Target, a DUF222 domain-containing protein from Actinomycetes (possibly a single domain of it): MDEIDGAAFFGAVLRAVACTRNHNEDRAEYAAGVLAPAARIREFETELGGRTPTRSEAEQVLSWLDTILRTKRTPDEEREHHTGYIARVSGLSLVRADVAA

Starting nanobody (VHH): QVQLQESGGGLVQAGGSLRLSCTVSGRTSSIKYLGWFRQAAGKGREFVAAMDWGYGVTYHTDSVKGRFTISKDSAKNTMYLQMNSLKPEDTAVYYCAHSTLLFGFDTAERYKNWGQGTQVTVSS

The target site is mostly helical, spanning Ala36 to Leu48 and Glu57 to Ile68, with loop contributions from Arg51 and the stretch from Val95 to Ala101. The nanobody engages it through CDR2, CDR3 and one CDR1 residue. Numbering is sequential along each chain, not an antibody scheme. All structures and mutation effects are computed predictions, not measurements. Each variant is built on and compared with the current lead, initially the starting nanobody.

## Variant 1: D52K

Asp52 in CDR2 forms a salt bridge with target Arg40. Predicted affinity for the D52K variant drops sharply, and it has no reliable docked position. The charge reversal probably turns attraction to Arg40 into repulsion.

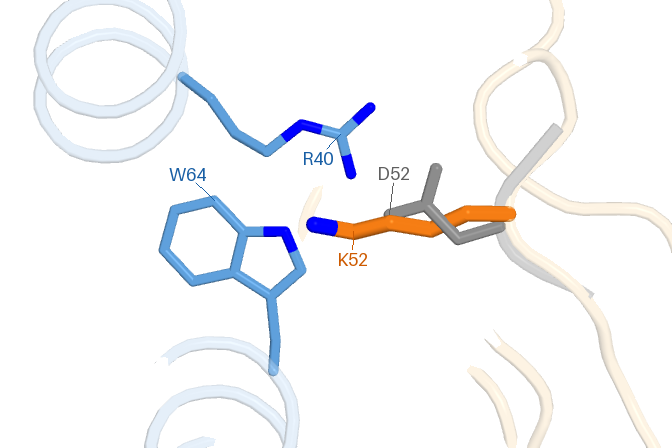
D52K overlaid on the lead's pose near Arg40 and Trp64, with the old side chain gray, the new one orange and target residues blue. Only one of the repeated predictions is pictured each time, with dashes for its possible hydrogen bonds; some don't hold up in repeat predictions, and the text doesn't count them.

## Variant 2: K32H, L101A

Lys32 in CDR1 pairs with target Glu43, and Leu101 in CDR3 rests against target Glu47. The variant's modelled grip is far looser, and its placement is uncertain. Histidine is mostly uncharged and alanine is short, so both contacts may suffer.

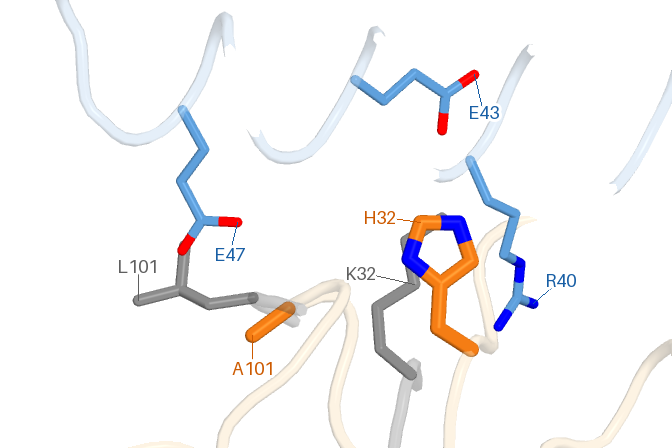
K32H and L101A with target Arg40, Glu43 and Glu47.

## Variant 3: G54W, R110L

Gly54 in CDR2 has no consistent target contact. Arg110 in CDR3 bridges to target Glu47 and Glu57, close to the like-charged Arg51. Predicted binding deteriorates greatly, leaving no dependable pose. Either the lost salt bridges or the added bulk at position 54 could be responsible.

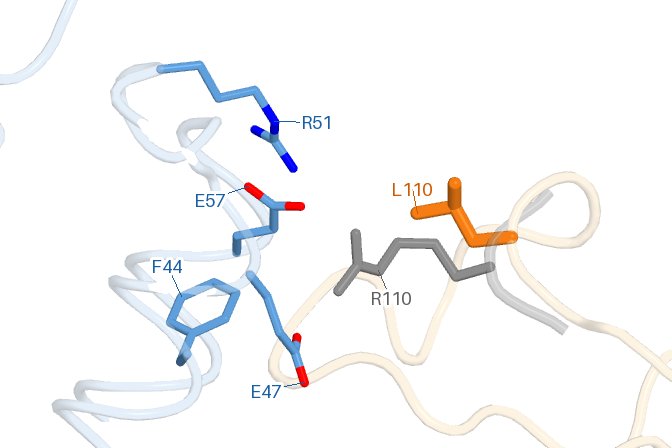
R110L overlaid on the lead's pose near target Phe44, Glu47, Arg51 and Glu57.

## Variant 4: Y55R, F105L

Tyr55 in CDR2 lies against target Arg40, Trp64 and Ile68. Phe105 in CDR3 contacts target Gln60, also through a backbone hydrogen bond. In silico, the pair is a large downgrade with no settled binding mode. Two aromatic rings are removed and a positive charge is introduced near Arg40, any of which might contribute.

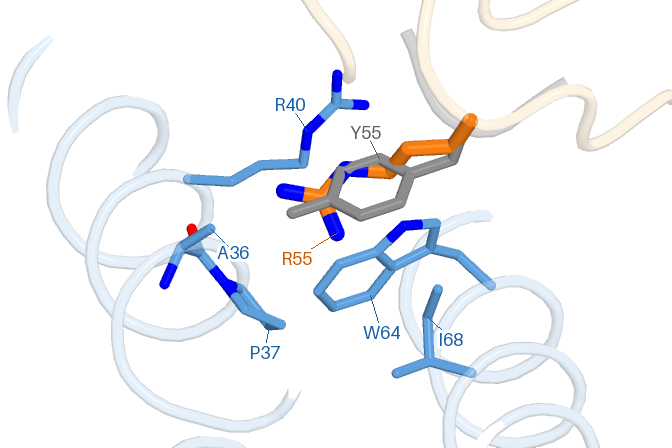
Y55R overlaid on the lead's pose near target Ala36, Pro37, Arg40, Trp64 and Ile68.

## Variant 5: F103L

Phe103 in CDR3 sits among target Ile41, Phe44, Gln60, Val61 and Trp64. Predicted affinity rises sharply, and F103L becomes the current lead.

Leu103 contacts target Phe44, Glu47, Leu48 and Glu57, and its backbone hydrogen-bonds to Glu47. Binder Tyr33 and Asp52 gain hydrogen bonds to target Gln60 and Trp64, respectively. The smaller side chain appears to let the loop reseat, outweighing several costs: binder Phe105 and Asp106 lose their hydrogen bonds to Gln60, Arg110 loses its bridge to Glu57, and Lys32 approaches the like-charged Arg40.

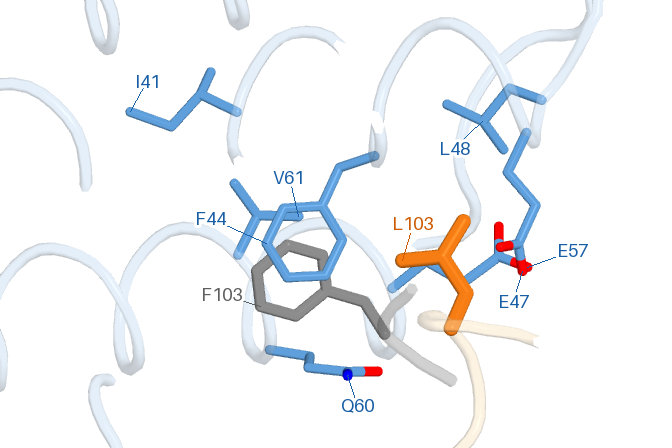
F103L with target Ile41, Phe44, Glu47, Leu48, Glu57, Gln60 and Val61.

## Variant 6: V57T, L102G

Val57 in CDR2 touches target Trp64 and Thr67. Leu102 in CDR3 meets target Arg40, Glu43 and Phe44, with backbone hydrogen bonds to Glu47 and Gln60. The computed grip is much looser, and no pose is trustworthy. Both mutations reduce hydrophobic surface, and glycine may also make CDR3 too flexible.

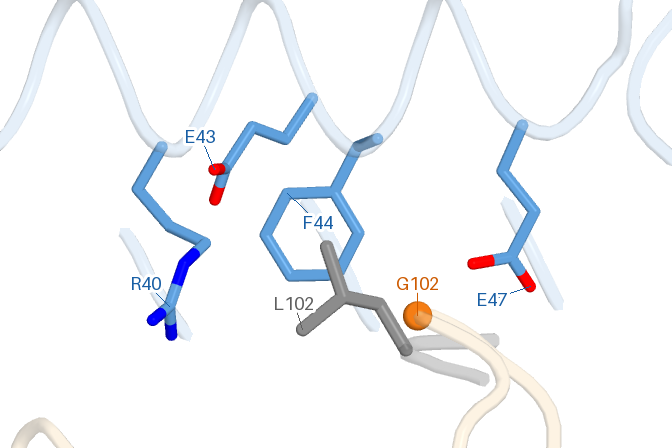
L102G overlaid on the lead's pose near target Arg40, Glu43, Phe44 and Glu47.

## Variant 7: T58S

Thr58 in CDR2 makes hydrogen bonds to the backbone of target Asp98 and touches Ala100. Predicted binding holds about steady, and the mutation is not adopted. Serine keeps the hydrogen bonds but loses the Ala100 contact, suggesting that threonine's methyl group adds little.

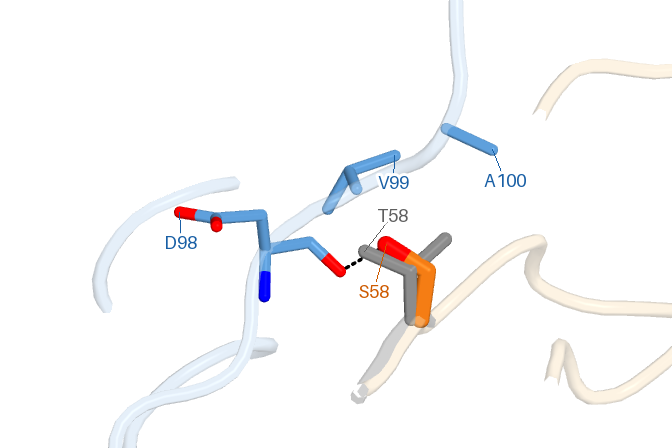
T58S with target Asp98, Val99 and Ala100.

## Variant 8: Y59W, L102I

Tyr59 in CDR2 touches target Ala97, while Leu102 lies against target Arg40, Glu43 and Phe44. In silico, this is an upgrade, and both mutations enter the current lead.

Trp59 keeps Ala97, reaches target Gln60 and Trp64, and hydrogen-bonds to Ser63. Ile102 gives up Arg40 but retains its other contacts, and binder Tyr33 loses its bond to Gln60. The larger indole ring is a plausible source of the gain, although neither mutation is tested alone.

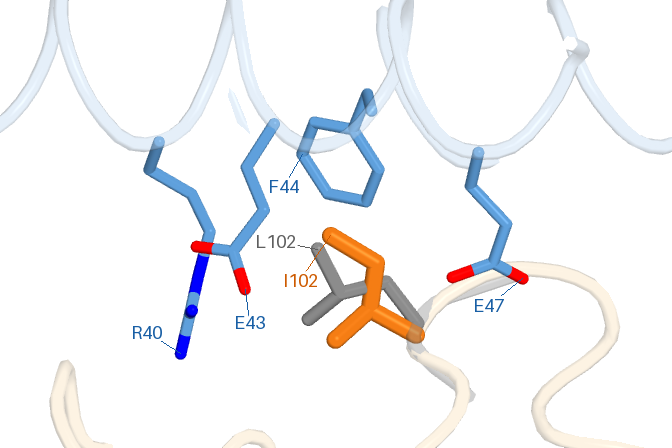
L102I with target Arg40, Glu43, Phe44 and Glu47.

## Variant 9: V57I, F105Y

Binder Val57 contacts target Trp64 and Thr67, and Phe105 lies against target Gln60. Predicted affinity goes up, and the current lead takes both mutations.

Ile57 extends to target Ile68, while Tyr105 keeps the Gln60 contact. Binder Met51, Tyr55 and Trp59 lose packing against target Ala100, Ala36 and Gln60, respectively. Fuller coverage of the hydrophobic patch may help, but a contribution from the tyrosine cannot be excluded.

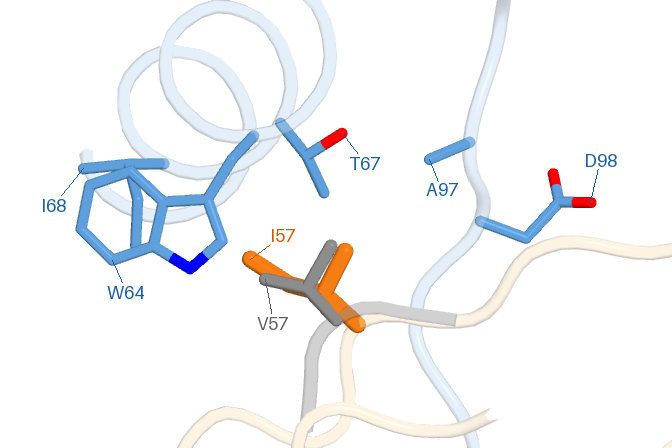
V57I with target Trp64, Thr67, Ile68, Ala97 and Asp98.

## Variant 10: I57P, L103F

Binder Ile57 covers target Trp64, Thr67 and Ile68, and Leu103 contacts target Phe44, Glu47, Leu48 and Glu57. The predicted grip is far looser. Both replacements keep those partners and Phe103 adds Val61, so the contacts do not explain the decline. Proline may strain CDR2, and phenylalanine may fit less comfortably than leucine.

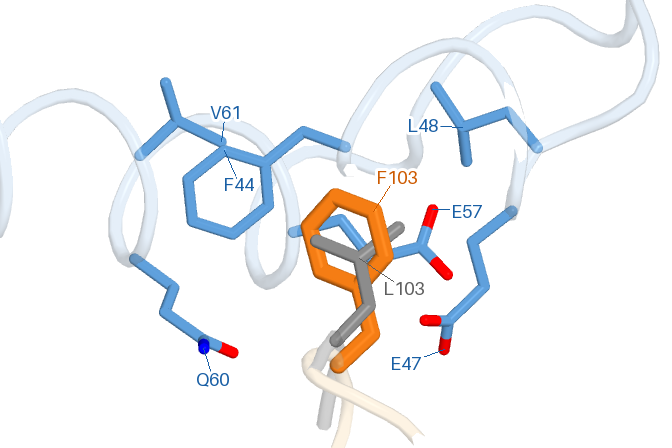
L103F with target Phe44, Glu47, Leu48, Glu57, Gln60 and Val61.

## Variant 11: D52Y, W59Y

Binder Asp52 bridges to target Arg40 and hydrogen-bonds to Trp64. Trp59 bonds to target Ser63 and touches Trp64 and Ala97. Modelled binding deteriorates greatly.

Tyr52 merely leans on Trp64, and Tyr59 is left with a hydrogen bond to the same residue. Binder Ile57 also loses target Ile68. The new contacts probably cannot replace the salt bridge and the indole's reach.

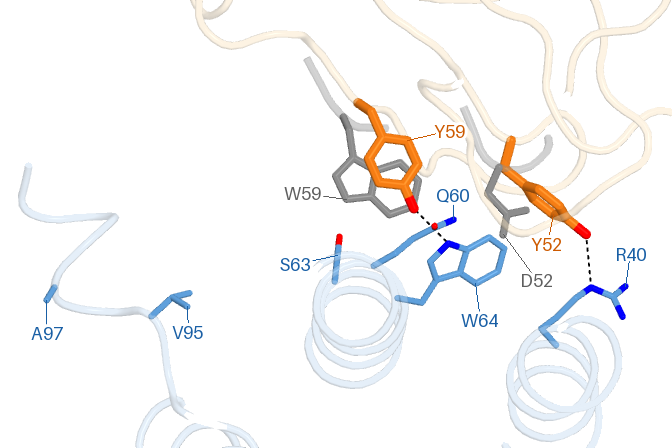
W59Y and D52Y with target Arg40, Gln60, Ser63, Trp64, Val95 and Ala97.

## Variant 12: D52E

This mutation lengthens the acidic side chain that links target Arg40 and Trp64. In silico, it is a large downgrade. Glu52 keeps the salt bridge but touches Trp64 without hydrogen-bonding to it. Binder Ile57 loses target Ile68, and Trp59 loses Trp64. The extra methylene appears to unsettle CDR2, so length seems to matter as well as charge.

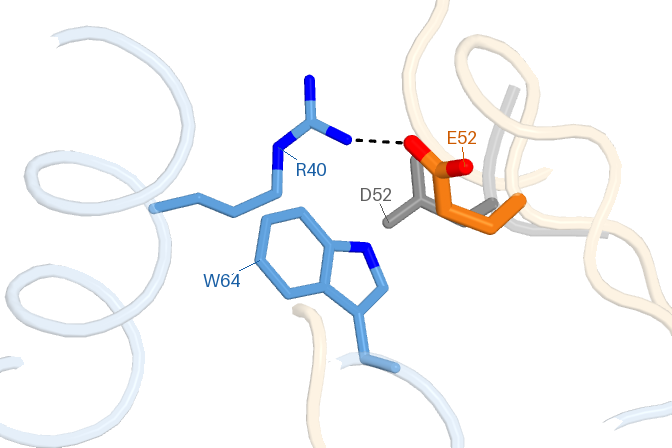
D52E with target Arg40 and Trp64.

## Variant 13: Y105G

Tyr105 in CDR3 rests against target Gln60. Predicted affinity for the Y105G variant falls steeply, and its position on the target becomes unclear. Removing the ring takes away that packing and puts a second glycine beside binder Gly104, which may loosen the loop.

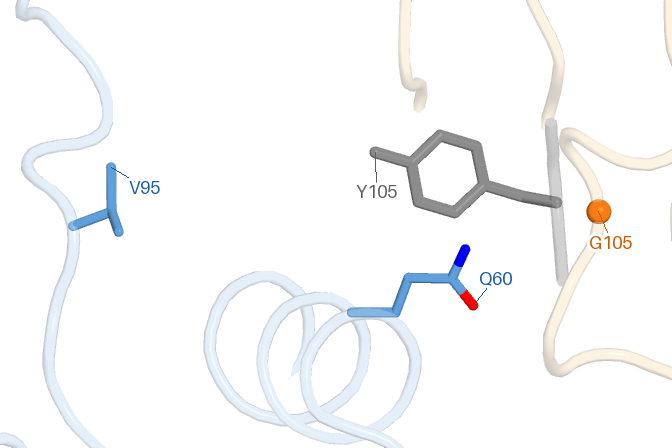
Y105G with target Gln60 and Val95.

## Variant 14: Y105R, R110F

Binder Tyr105 contacts target Gln60, and Arg110 pairs with target Glu47 near Arg51. The modelled grip is much looser, with no reliable pose. The positive charge at position 105 apparently does not make up for losing the ring there and the salt bridge at 110, though the two effects cannot be separated.

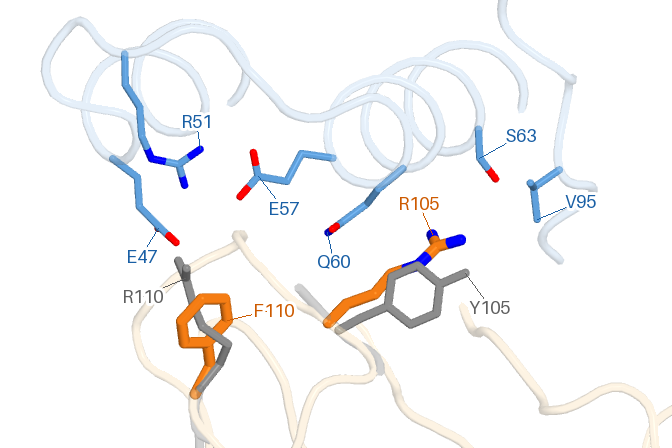
Y105R and R110F overlaid on the lead's pose near target Glu47, Arg51, Glu57, Gln60, Ser63 and Val95.

## Variant 15: W59Y, I102L

Both mutations restore starting residues. Trp59 engages target Ser63, Trp64 and Ala97, while Ile102 lies against target Glu43 and Phe44. Predicted binding weakens greatly.

Tyr59 only grazes target Gln60 and Ala97, although Leu102 regains Arg40. Binder Asp52 loses its bond to target Trp64, and Ile57 loses Ile68. This is consistent with tryptophan helping to seat CDR2, without isolating its role.

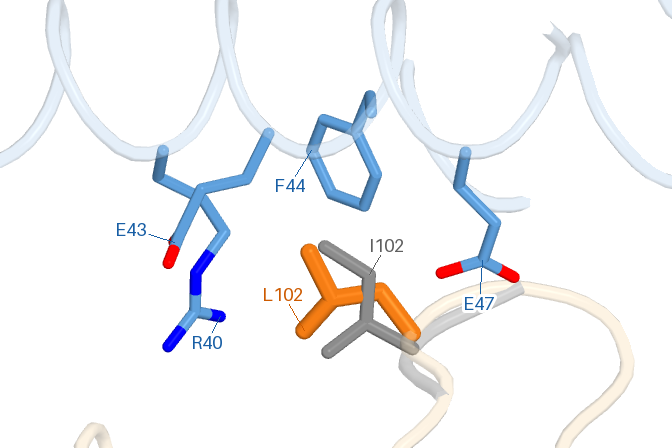
I102L with target Arg40, Glu43, Phe44 and Glu47.

## Variant 16: L103F, Y105F

Binder Leu103 sits against target Phe44, Glu47, Leu48 and Glu57, and Tyr105 against Gln60. In silico, the pair is a downgrade.

Phe103 adds target Gln60 and Val61, and Phe105 keeps Gln60. However, CDR2 loses its hydrogen bonds to target Trp64 and the Ala36 backbone, along with its Ile68 contact. The bulkier residue at 103 may shift the nanobody at CDR2's expense, though the missing hydroxyl at 105 could also matter.

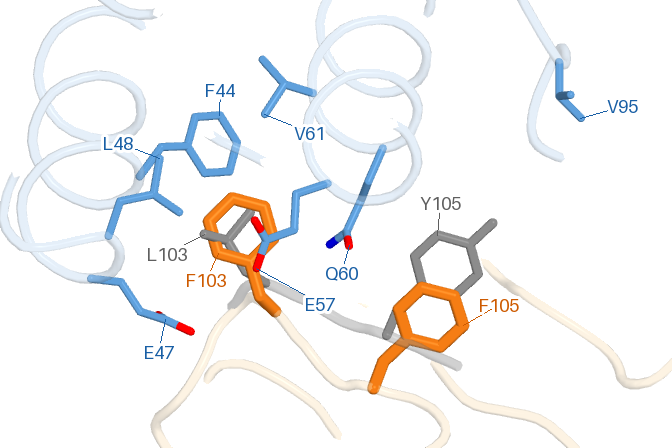
L103F and Y105F with target Phe44, Glu47, Leu48, Glu57, Gln60, Val61 and Val95.

## Variant 17: L101F, G104L

In CDR3, Leu101 touches target Glu47 and the Gly104 backbone hydrogen-bonds to target Gln60. Predicted affinity drops sharply. Both contacts persist, Leu104 adds target Glu57, and binder Tyr105 gains a backbone bond to Gln60, so the contacts offer no explanation. The loop may tolerate extra bulk poorly or depend on a backbone shape that suits glycine.

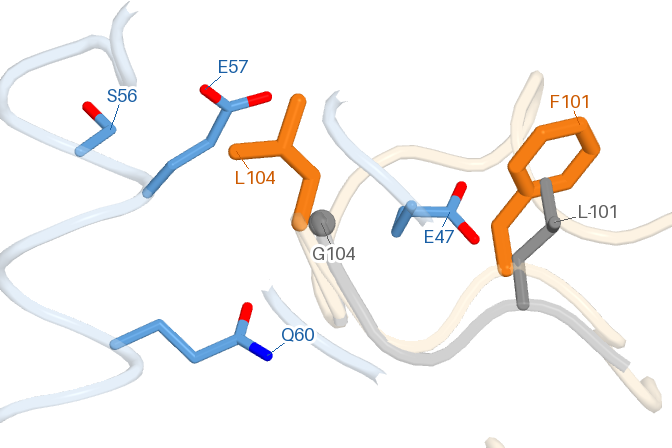
G104L and L101F with target Glu47, Ser56, Glu57 and Gln60.

## Variant 18: K32F, L103F

Binder Lys32 forms a salt bridge with target Glu43, and Leu103 contacts target Phe44, Glu47, Leu48 and Glu57. The computed grip is far looser, and the variant cannot be placed with confidence. Losing the charge pair probably compounds the less favorable fit of phenylalanine at 103.

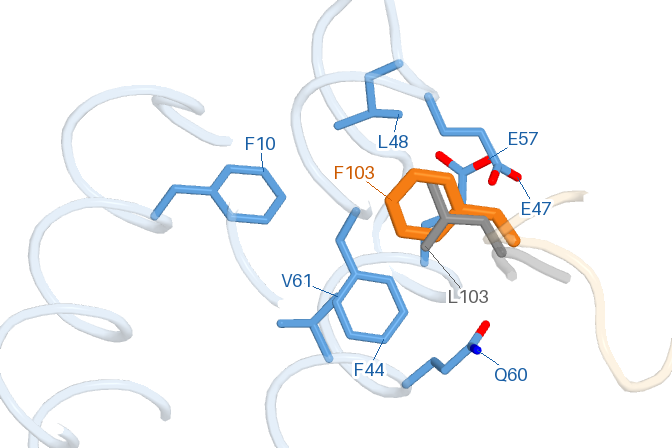
L103F overlaid on the lead's pose near target Phe10, Phe44, Glu47, Leu48, Glu57, Gln60 and Val61.

## Final design and target preferences

The best design overall is variant 9, which carries V57I, Y59W, L102I, F103L and F105Y. Its interface is modelled with confidence, and its predicted binding is far better than that of the starting nanobody.

Final sequence: QVQLQESGGGLVQAGGSLRLSCTVSGRTSSIKYLGWFRQAAGKGREFVAAMDWGYGITWHTDSVKGRFTISKDSAKNTMYLQMNSLKPEDTAVYYCAHSTLILGYDTAERYKNWGQGTQVTVSS

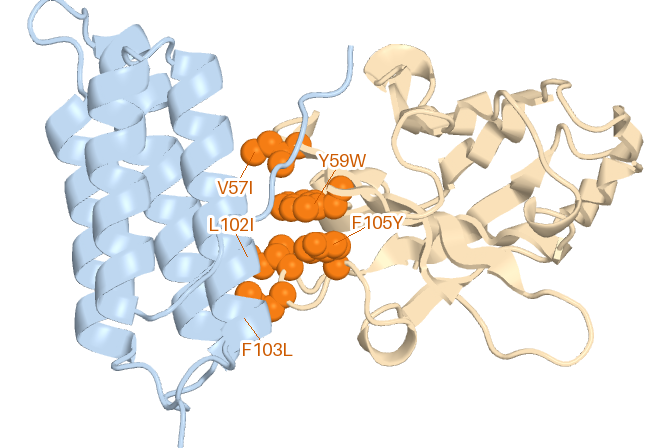
The final complex, with the target pale blue, the binder pale orange and side chains that differ from the start as orange spheres.

In CDR2, the predictions favor a short acidic residue, Asp52, linking target Arg40 and Trp64. Around it they favor hydrophobic coverage of the target's Trp64 region by Tyr55, Ile57 and Trp59, with the tryptophan also bonding to Ser63. Binder Gly56 and Thr58 pair with the backbone of target Ala100 and Asp98, and serine serves about equally well at 58.

In CDR3, they favor aliphatic side chains at 101 to 103 against the target helix bearing Glu43, Phe44, Glu47 and Leu48, followed by Gly104 and an aromatic residue at 105 against Gln60. Leucine at 103 is the clearest single gain. Positive charges at binder positions 32 and 110 complement target Glu43 and Glu47, although these positions, like 55, 57, 59, 101, 102 and 104, are changed only in combination.

The predictions disfavor reversing or lengthening the charged side chain at 52, phenylalanine at 103 and glycine at 105. Variants that remove a salt bridge, put proline at 57 or enlarge 101 and 104 also fare poorly. Extra contacts alone do not improve predicted binding, which appears to depend on CDR2 and CDR3 fitting the target together.